Interviewer: Which surface of the ribosomal silencing factor RsfS does this nanobody cover? Both chains are numbered sequentially, without an antibody scheme.

Target: MKEDTENLKDFILECLKGKKATQIECMELNVAVPFADYMIFASGRSVKNIRAIAEHVTLQLKHEMNLNANFEGAEGSDWVLIDAGDVVVHLFHPETREQLKLEALWKRRNSDASSGSDG

Starting binder: QVQLVESGGGLVQAGGSLRLSCAASGRAFIPYYRGWFRQAPGKERDIVAAISLSGRRTYYADSVKGRFTISRDNAKNTVYLQMNSLKPEDTAVYYCNAGPVDIYRSGEDDSWGQGTQVTVSS

Designer: A patch of strands, loops and helix that mixes hydrophobic and charged side chains. All structures and outcomes here are computed, not measured.

Interviewer: The start is our first reference, and has no reliable pose to show contacts. What would you expect from I103→V + G107→N in CDR3?

Designer: Probably no change in binding. The pose stays uncertain, and neither swap is kept.

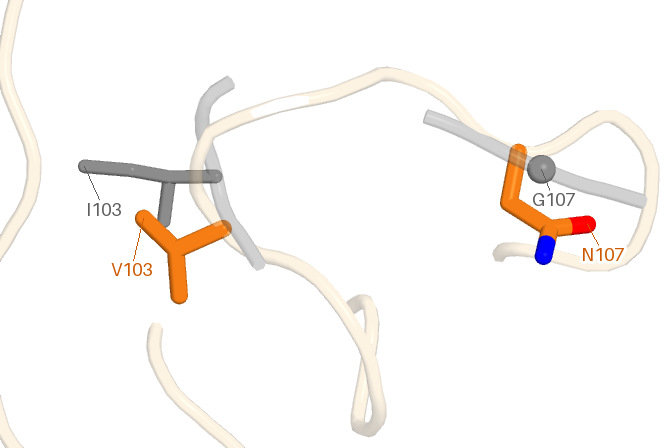
I103→V + G107→N, with the old binder overlaid on the new pose: old side chains are gray, new ones orange, and target residues, when close enough to appear, blue. Only one of the repeated predictions is pictured each time, with dashes for its possible hydrogen bonds; the description keeps to bonds found in a majority of the models.

Interviewer: Would Y104→L + R105→Y, also in CDR3, hurt the binder's grip?

Designer: No, predicted binding holds steady. No dependable pose emerges, and the reference stands.

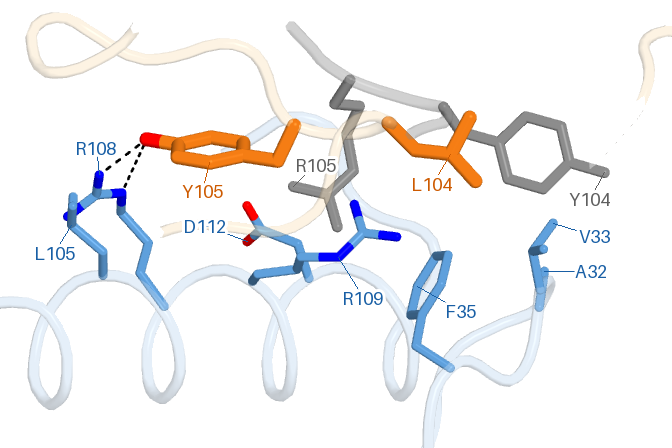
Y104→L + R105→Y near target V33, R109 and D112.

Interviewer: Does P31→I + A50→P, in CDR1 and CDR2, weaken or strengthen association?

Designer: It is predicted to weaken it, so both are dropped. There are no trustworthy contacts to explain why.

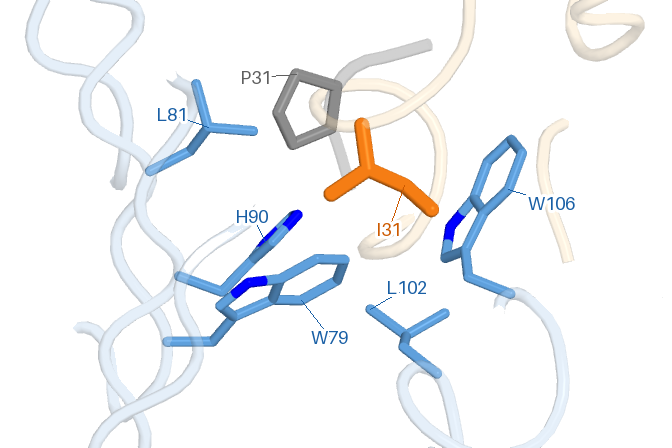
P31→I, overlaid on the new pose, near target W79 and L81.

Interviewer: Does Y59→V + I103→V + D109→E, across CDR2 and CDR3, reduce affinity?

Designer: No, computed affinity seems steady. The valines rest against target P34 and F35, and the glutamate pairs with target R109, yet the reference stays.

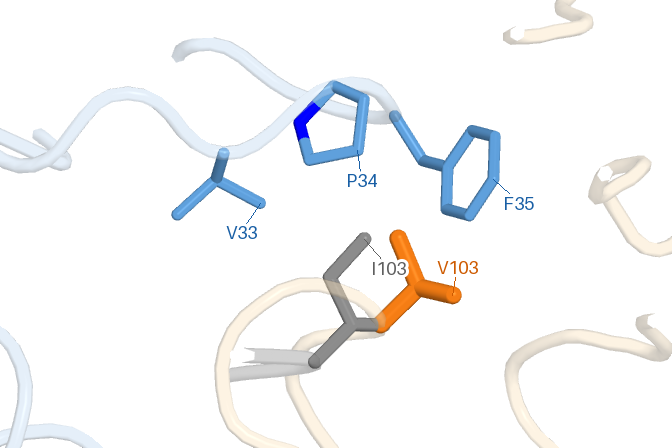
I103→V beside target V33, P34 and F35.

Interviewer: I'm worried I51→F + P100→M, in CDR2 and CDR3, might wreck binding. Should I be?

Designer: No, it seems to leave predicted binding alone. The pose is unresolved, and neither is kept.

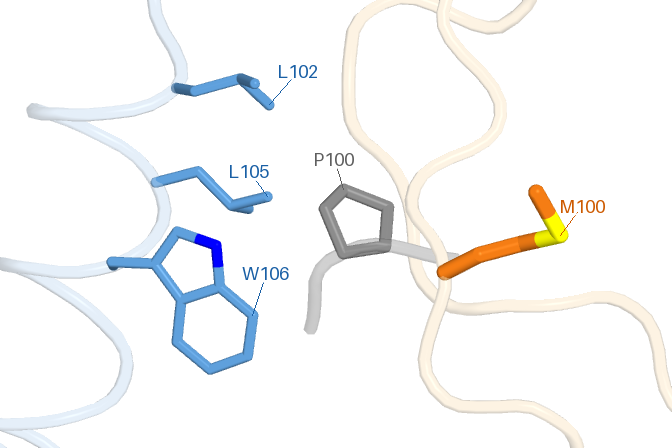
P100→M near target L102, L105 and W106.

Interviewer: Is the binder worse than the reference after P100→L + Y104→L + R105→W in CDR3?

Designer: No, it is predicted to bind better and becomes the reference. Binder L100 meets target L102, and binder W105 lies against target R109 and D112, while binder L104 only grazes the surface. The first two plausibly anchor CDR3 on the helical patch, though neither is tested alone.

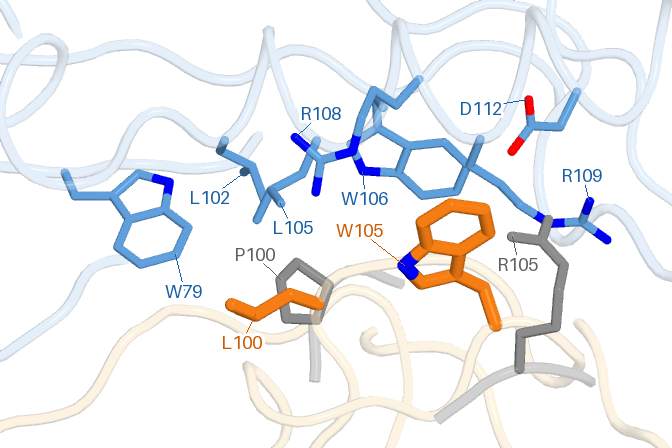
P100→L + R105→W near target L102, R109 and D112.

Interviewer: Binder I30 in CDR1 touches target E72, W79, V80 and L81; binder R56 in CDR2 hydrogen-bonds to target N68's backbone. What should I30→V + R56→Y do?

Designer: Strengthen modelled binding, so both carry forward. Valine retains target W79 and L81; tyrosine keeps the hydrogen bond and reaches target G85. Binder L53 also meets target N70, so closer CDR2 packing may contribute.

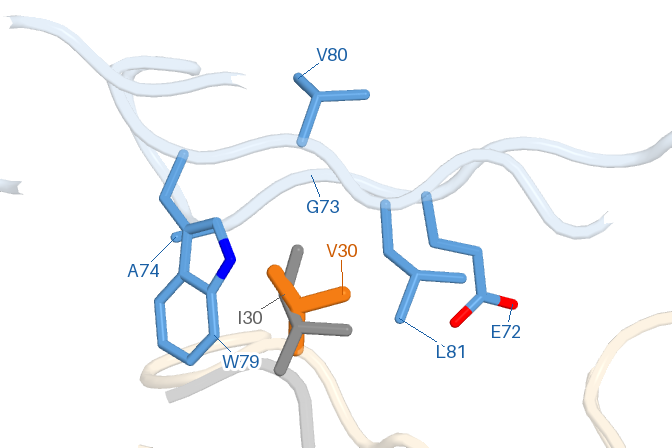
I30→V near target E72, W79 and L81.

Interviewer: Binder R27 salt-bridges target E72. Binder Y32 bonds to the backbone of target F35 and A36 and, like binder V101, touches target W106. Would R27→N + Y32→S + V101→W hurt the grip?

Designer: Yes, predicted binding weakens sharply, and the swaps are discarded. No reliable pose survives. Lost polar contacts or tryptophan's bulk could be responsible.

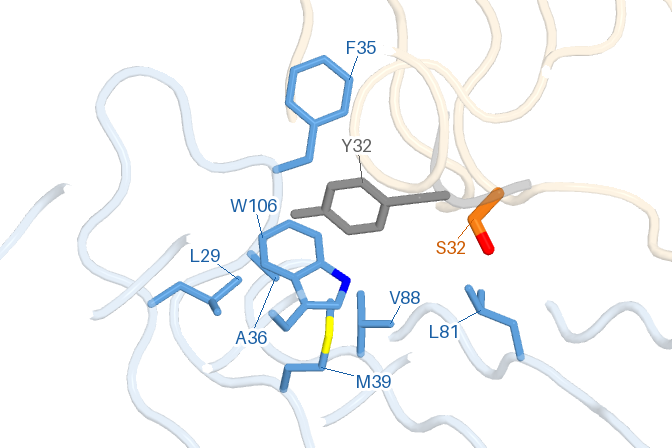
Y32→S, overlaid on the earlier pose, near target F35, A36 and W106.

Interviewer: Binder P31 grazes target E72 and L81, binder S54 hydrogen-bonds to target D83, and binder R57 pairs with target D37 and D86. Does P31→I + S54→F + R57→K weaken or strengthen association?

Designer: It weakens it greatly in the prediction, so the reference stands. Isoleucine finds no stable partner, phenylalanine packs without the bonds to target D83, and lysine salt-bridges only target D86. Covering an aspartate while removing its hydrogen-bond partner may be costly.

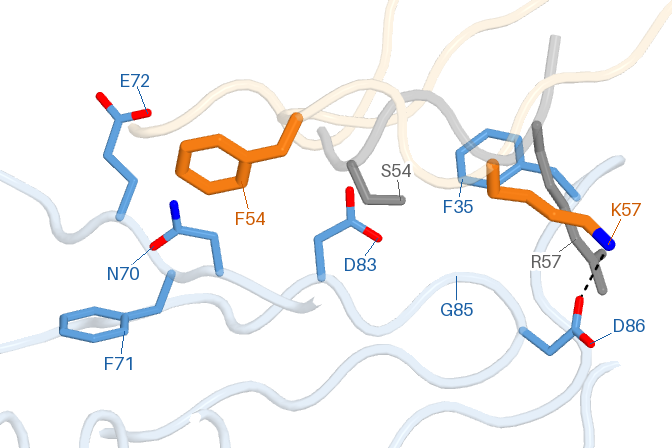
S54→F + R57→K near target F35, D83 and D86.

Interviewer: Binder Y33 touches target F35, binder D102 salt-bridges target R109, and binder L104 contacts target V33. Does Y33→F + D102→Y + L104→S reduce affinity?

Designer: Yes, computed affinity falls steeply, and none is kept. The pose becomes uncertain; losing the charge pair is one possible cause.

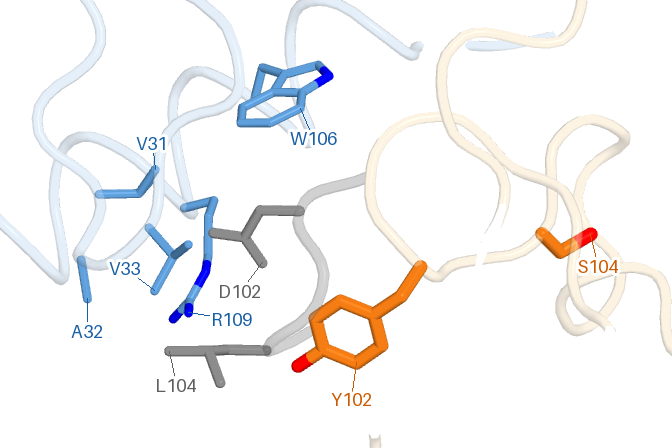
D102→Y + L104→S, overlaid on the earlier pose, near target V33 and R109.

Interviewer: Binder Y32 and A50 both lean on target F35. Should I worry about Y32→H + A50→S?

Designer: Yes, binding is predicted to worsen greatly, so both are dropped. The binder cannot be placed reliably. Histidine may miss tyrosine's hydrogen bonds, or serine may suit the aromatic neighbour poorly.

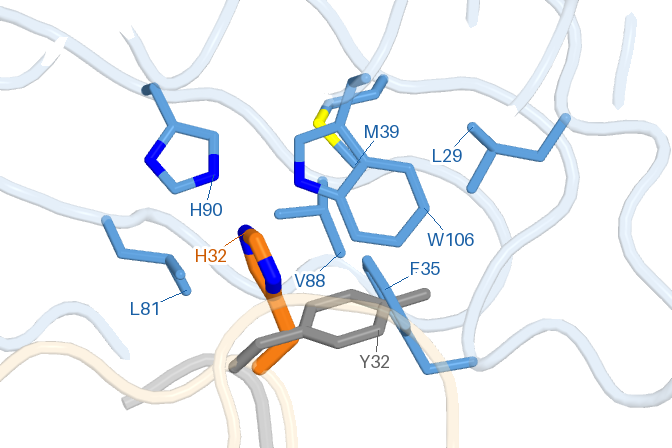
Y32→H near target F35, M39 and W106.

Interviewer: Binder L53 covers target N70 through E72 and D83, binder Y56 contacts target N68 and G85, and binder G107 has no steady partner. Is the binder worse after L53→A + Y56→R + G107→N?

Designer: No, modelled binding improves, making this the reference. Alanine's backbone bonds to target N70 as well as D83, arginine keeps the bond to target N68, and asparagine brushes target L105. Binder R72 gains a salt bridge with target E72. Perhaps alanine lets CDR2 settle closer.

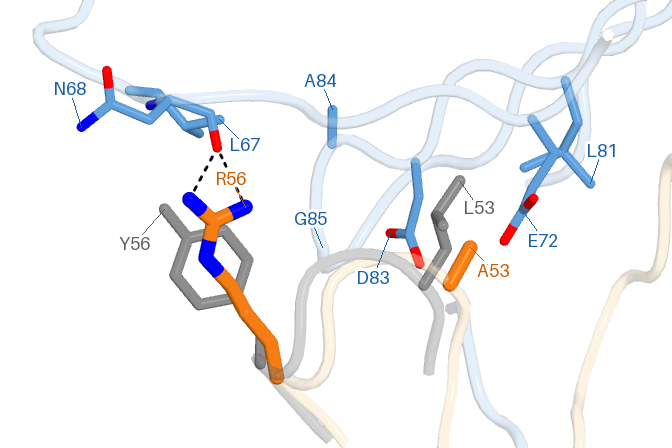
L53→A + Y56→R near target N68, E72 and D83.

Interviewer: Binder R34 in CDR1 has no stable contact, binder R57 spans target P34 through D37 plus D86, and binder I103 touches target V33 and F35. What do you expect from R34→M + R57→K + I103→P?

Designer: Stronger predicted binding, and all three carry forward. Lysine contacts target F35, bonds to G85's backbone and pairs with D86. Methionine and proline make no steady contact, but may reshape the loops: binder Y33 gains target W106 while binder Y32 loses several contacts. The same lysine appears in an earlier losing step, so its own contribution is unclear.

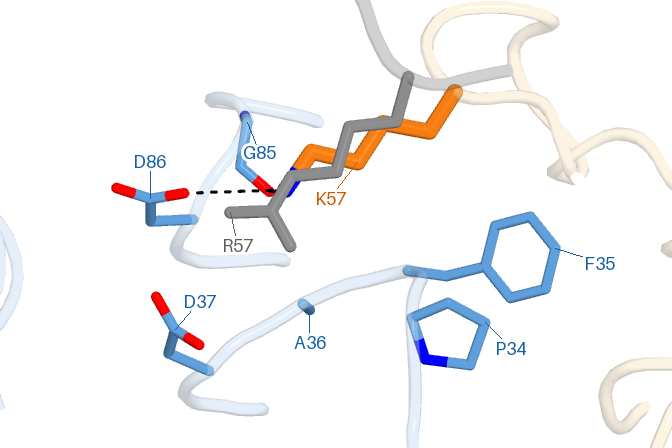
R57→K near target F35, G85 and D86.

Interviewer: Binder A28 grazes target A74, binder P31 touches target E72, and binder S106 in CDR3 lacks a partner. Would A28→T + P31→Y + S106→I hurt the grip?

Designer: No, it is expected to improve it, and becomes the reference. Tyrosine lies against target G73, W79 and L81, hydrogen-bonding to S77 and W79's backbone. The other two make no steady contact, so its ring and hydroxyl are the likeliest explanation, though not isolated.

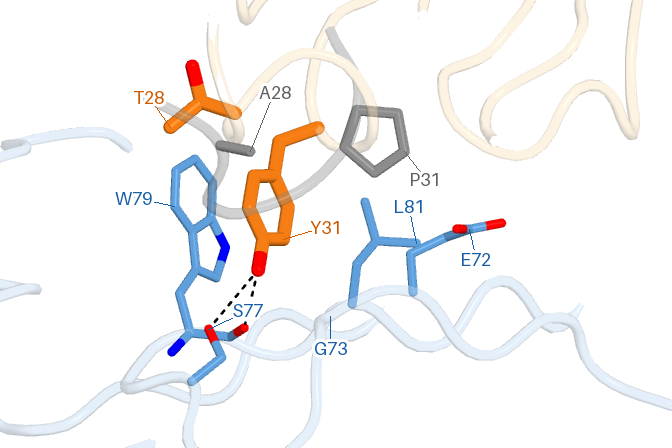
A28→T + P31→Y with target S77, W79 and L81.

Interviewer: Binder T58 in CDR2 skims target F35; binder V101 sits against target L105, W106 and R109. Does T58→I + V101→L weaken or strengthen association?

Designer: It weakens modelled association, so neither stays. Isoleucine still only skims, leucine loses target R109, and binder A50 and S52 leave target F35. Valine may fit the helix better.

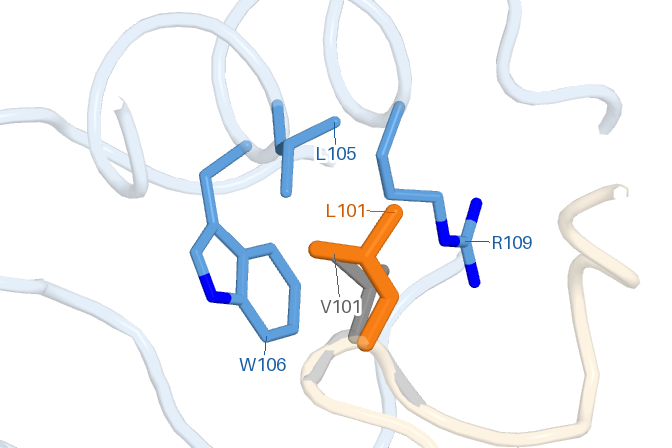
V101→L near target L105, W106 and R109.

Interviewer: Binder Y31 holds the patch around target W79, binder L104 touches target P34, and binder W105 spans target L105, R108, R109 and D112. Does Y31→P + L104→G + W105→Y reduce affinity?

Designer: Yes, predicted affinity drops sharply, and the reference stands. Proline touches target W79 and L81 without hydrogen bonds, glycine hardly reaches the target, and tyrosine retains only target R109. Binder E108 also loses its salt bridge to target R108. The losses probably add up.

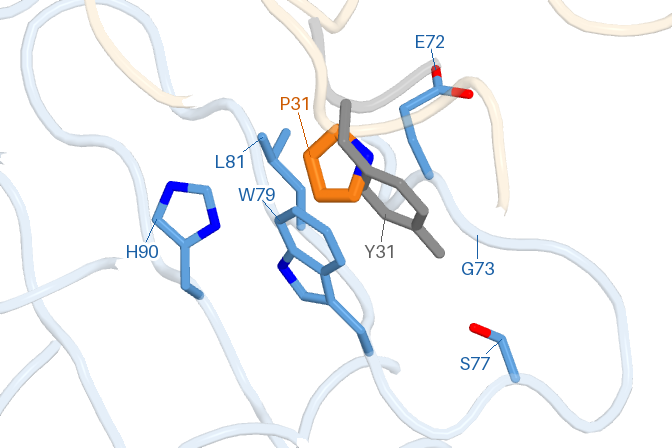
Y31→P near target S77, W79 and L81.

Interviewer: Which design comes out best?

Designer: The reference made by A28→T + P31→Y + S106→I, with a confidently modelled interface and far better predicted binding than the start.

Its sequence: QVQLVESGGGLVQAGGSLRLSCAASGRTFVYYYMGWFRQAPGKERDIVAAISASGRKTYYADSVKGRFTISRDNAKNTVYLQMNSLKPEDTAVYYCNAGLVDPLWINEDDSWGQGTQVTVSS

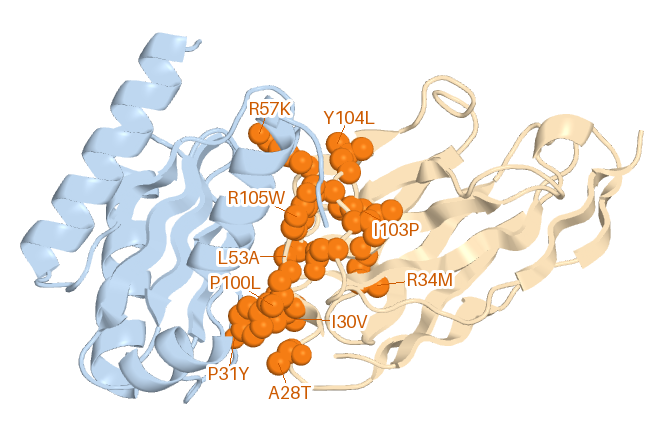
The final complex, with the target pale blue, the binder pale orange and side chains changed from the start as orange spheres.

Interviewer: What does this target want from a binder?

Designer: In CDR1, the predictions favor a hydrogen-bonding aromatic at binder 31 against target S77, W79 and L81, and tyrosine at binder 33 against target F35 and W106. In CDR2, they favor small residues at 53 and 54 that bond to target D83, and a positive charge at binder 57 for target D86.

In CDR3, they favor leucine at 100, valine at 101 and tryptophan at 105 along the helical patch, with acidic binder residues 102 and 108 facing target R109 and R108.

They disfavor bulk at binder 54 or 101, losing the acid at 102, shrinking 104 to serine or glycine, and replacing binder Y32 while it holds the target's backbone. Every swap comes with others, so these preferences remain inferences.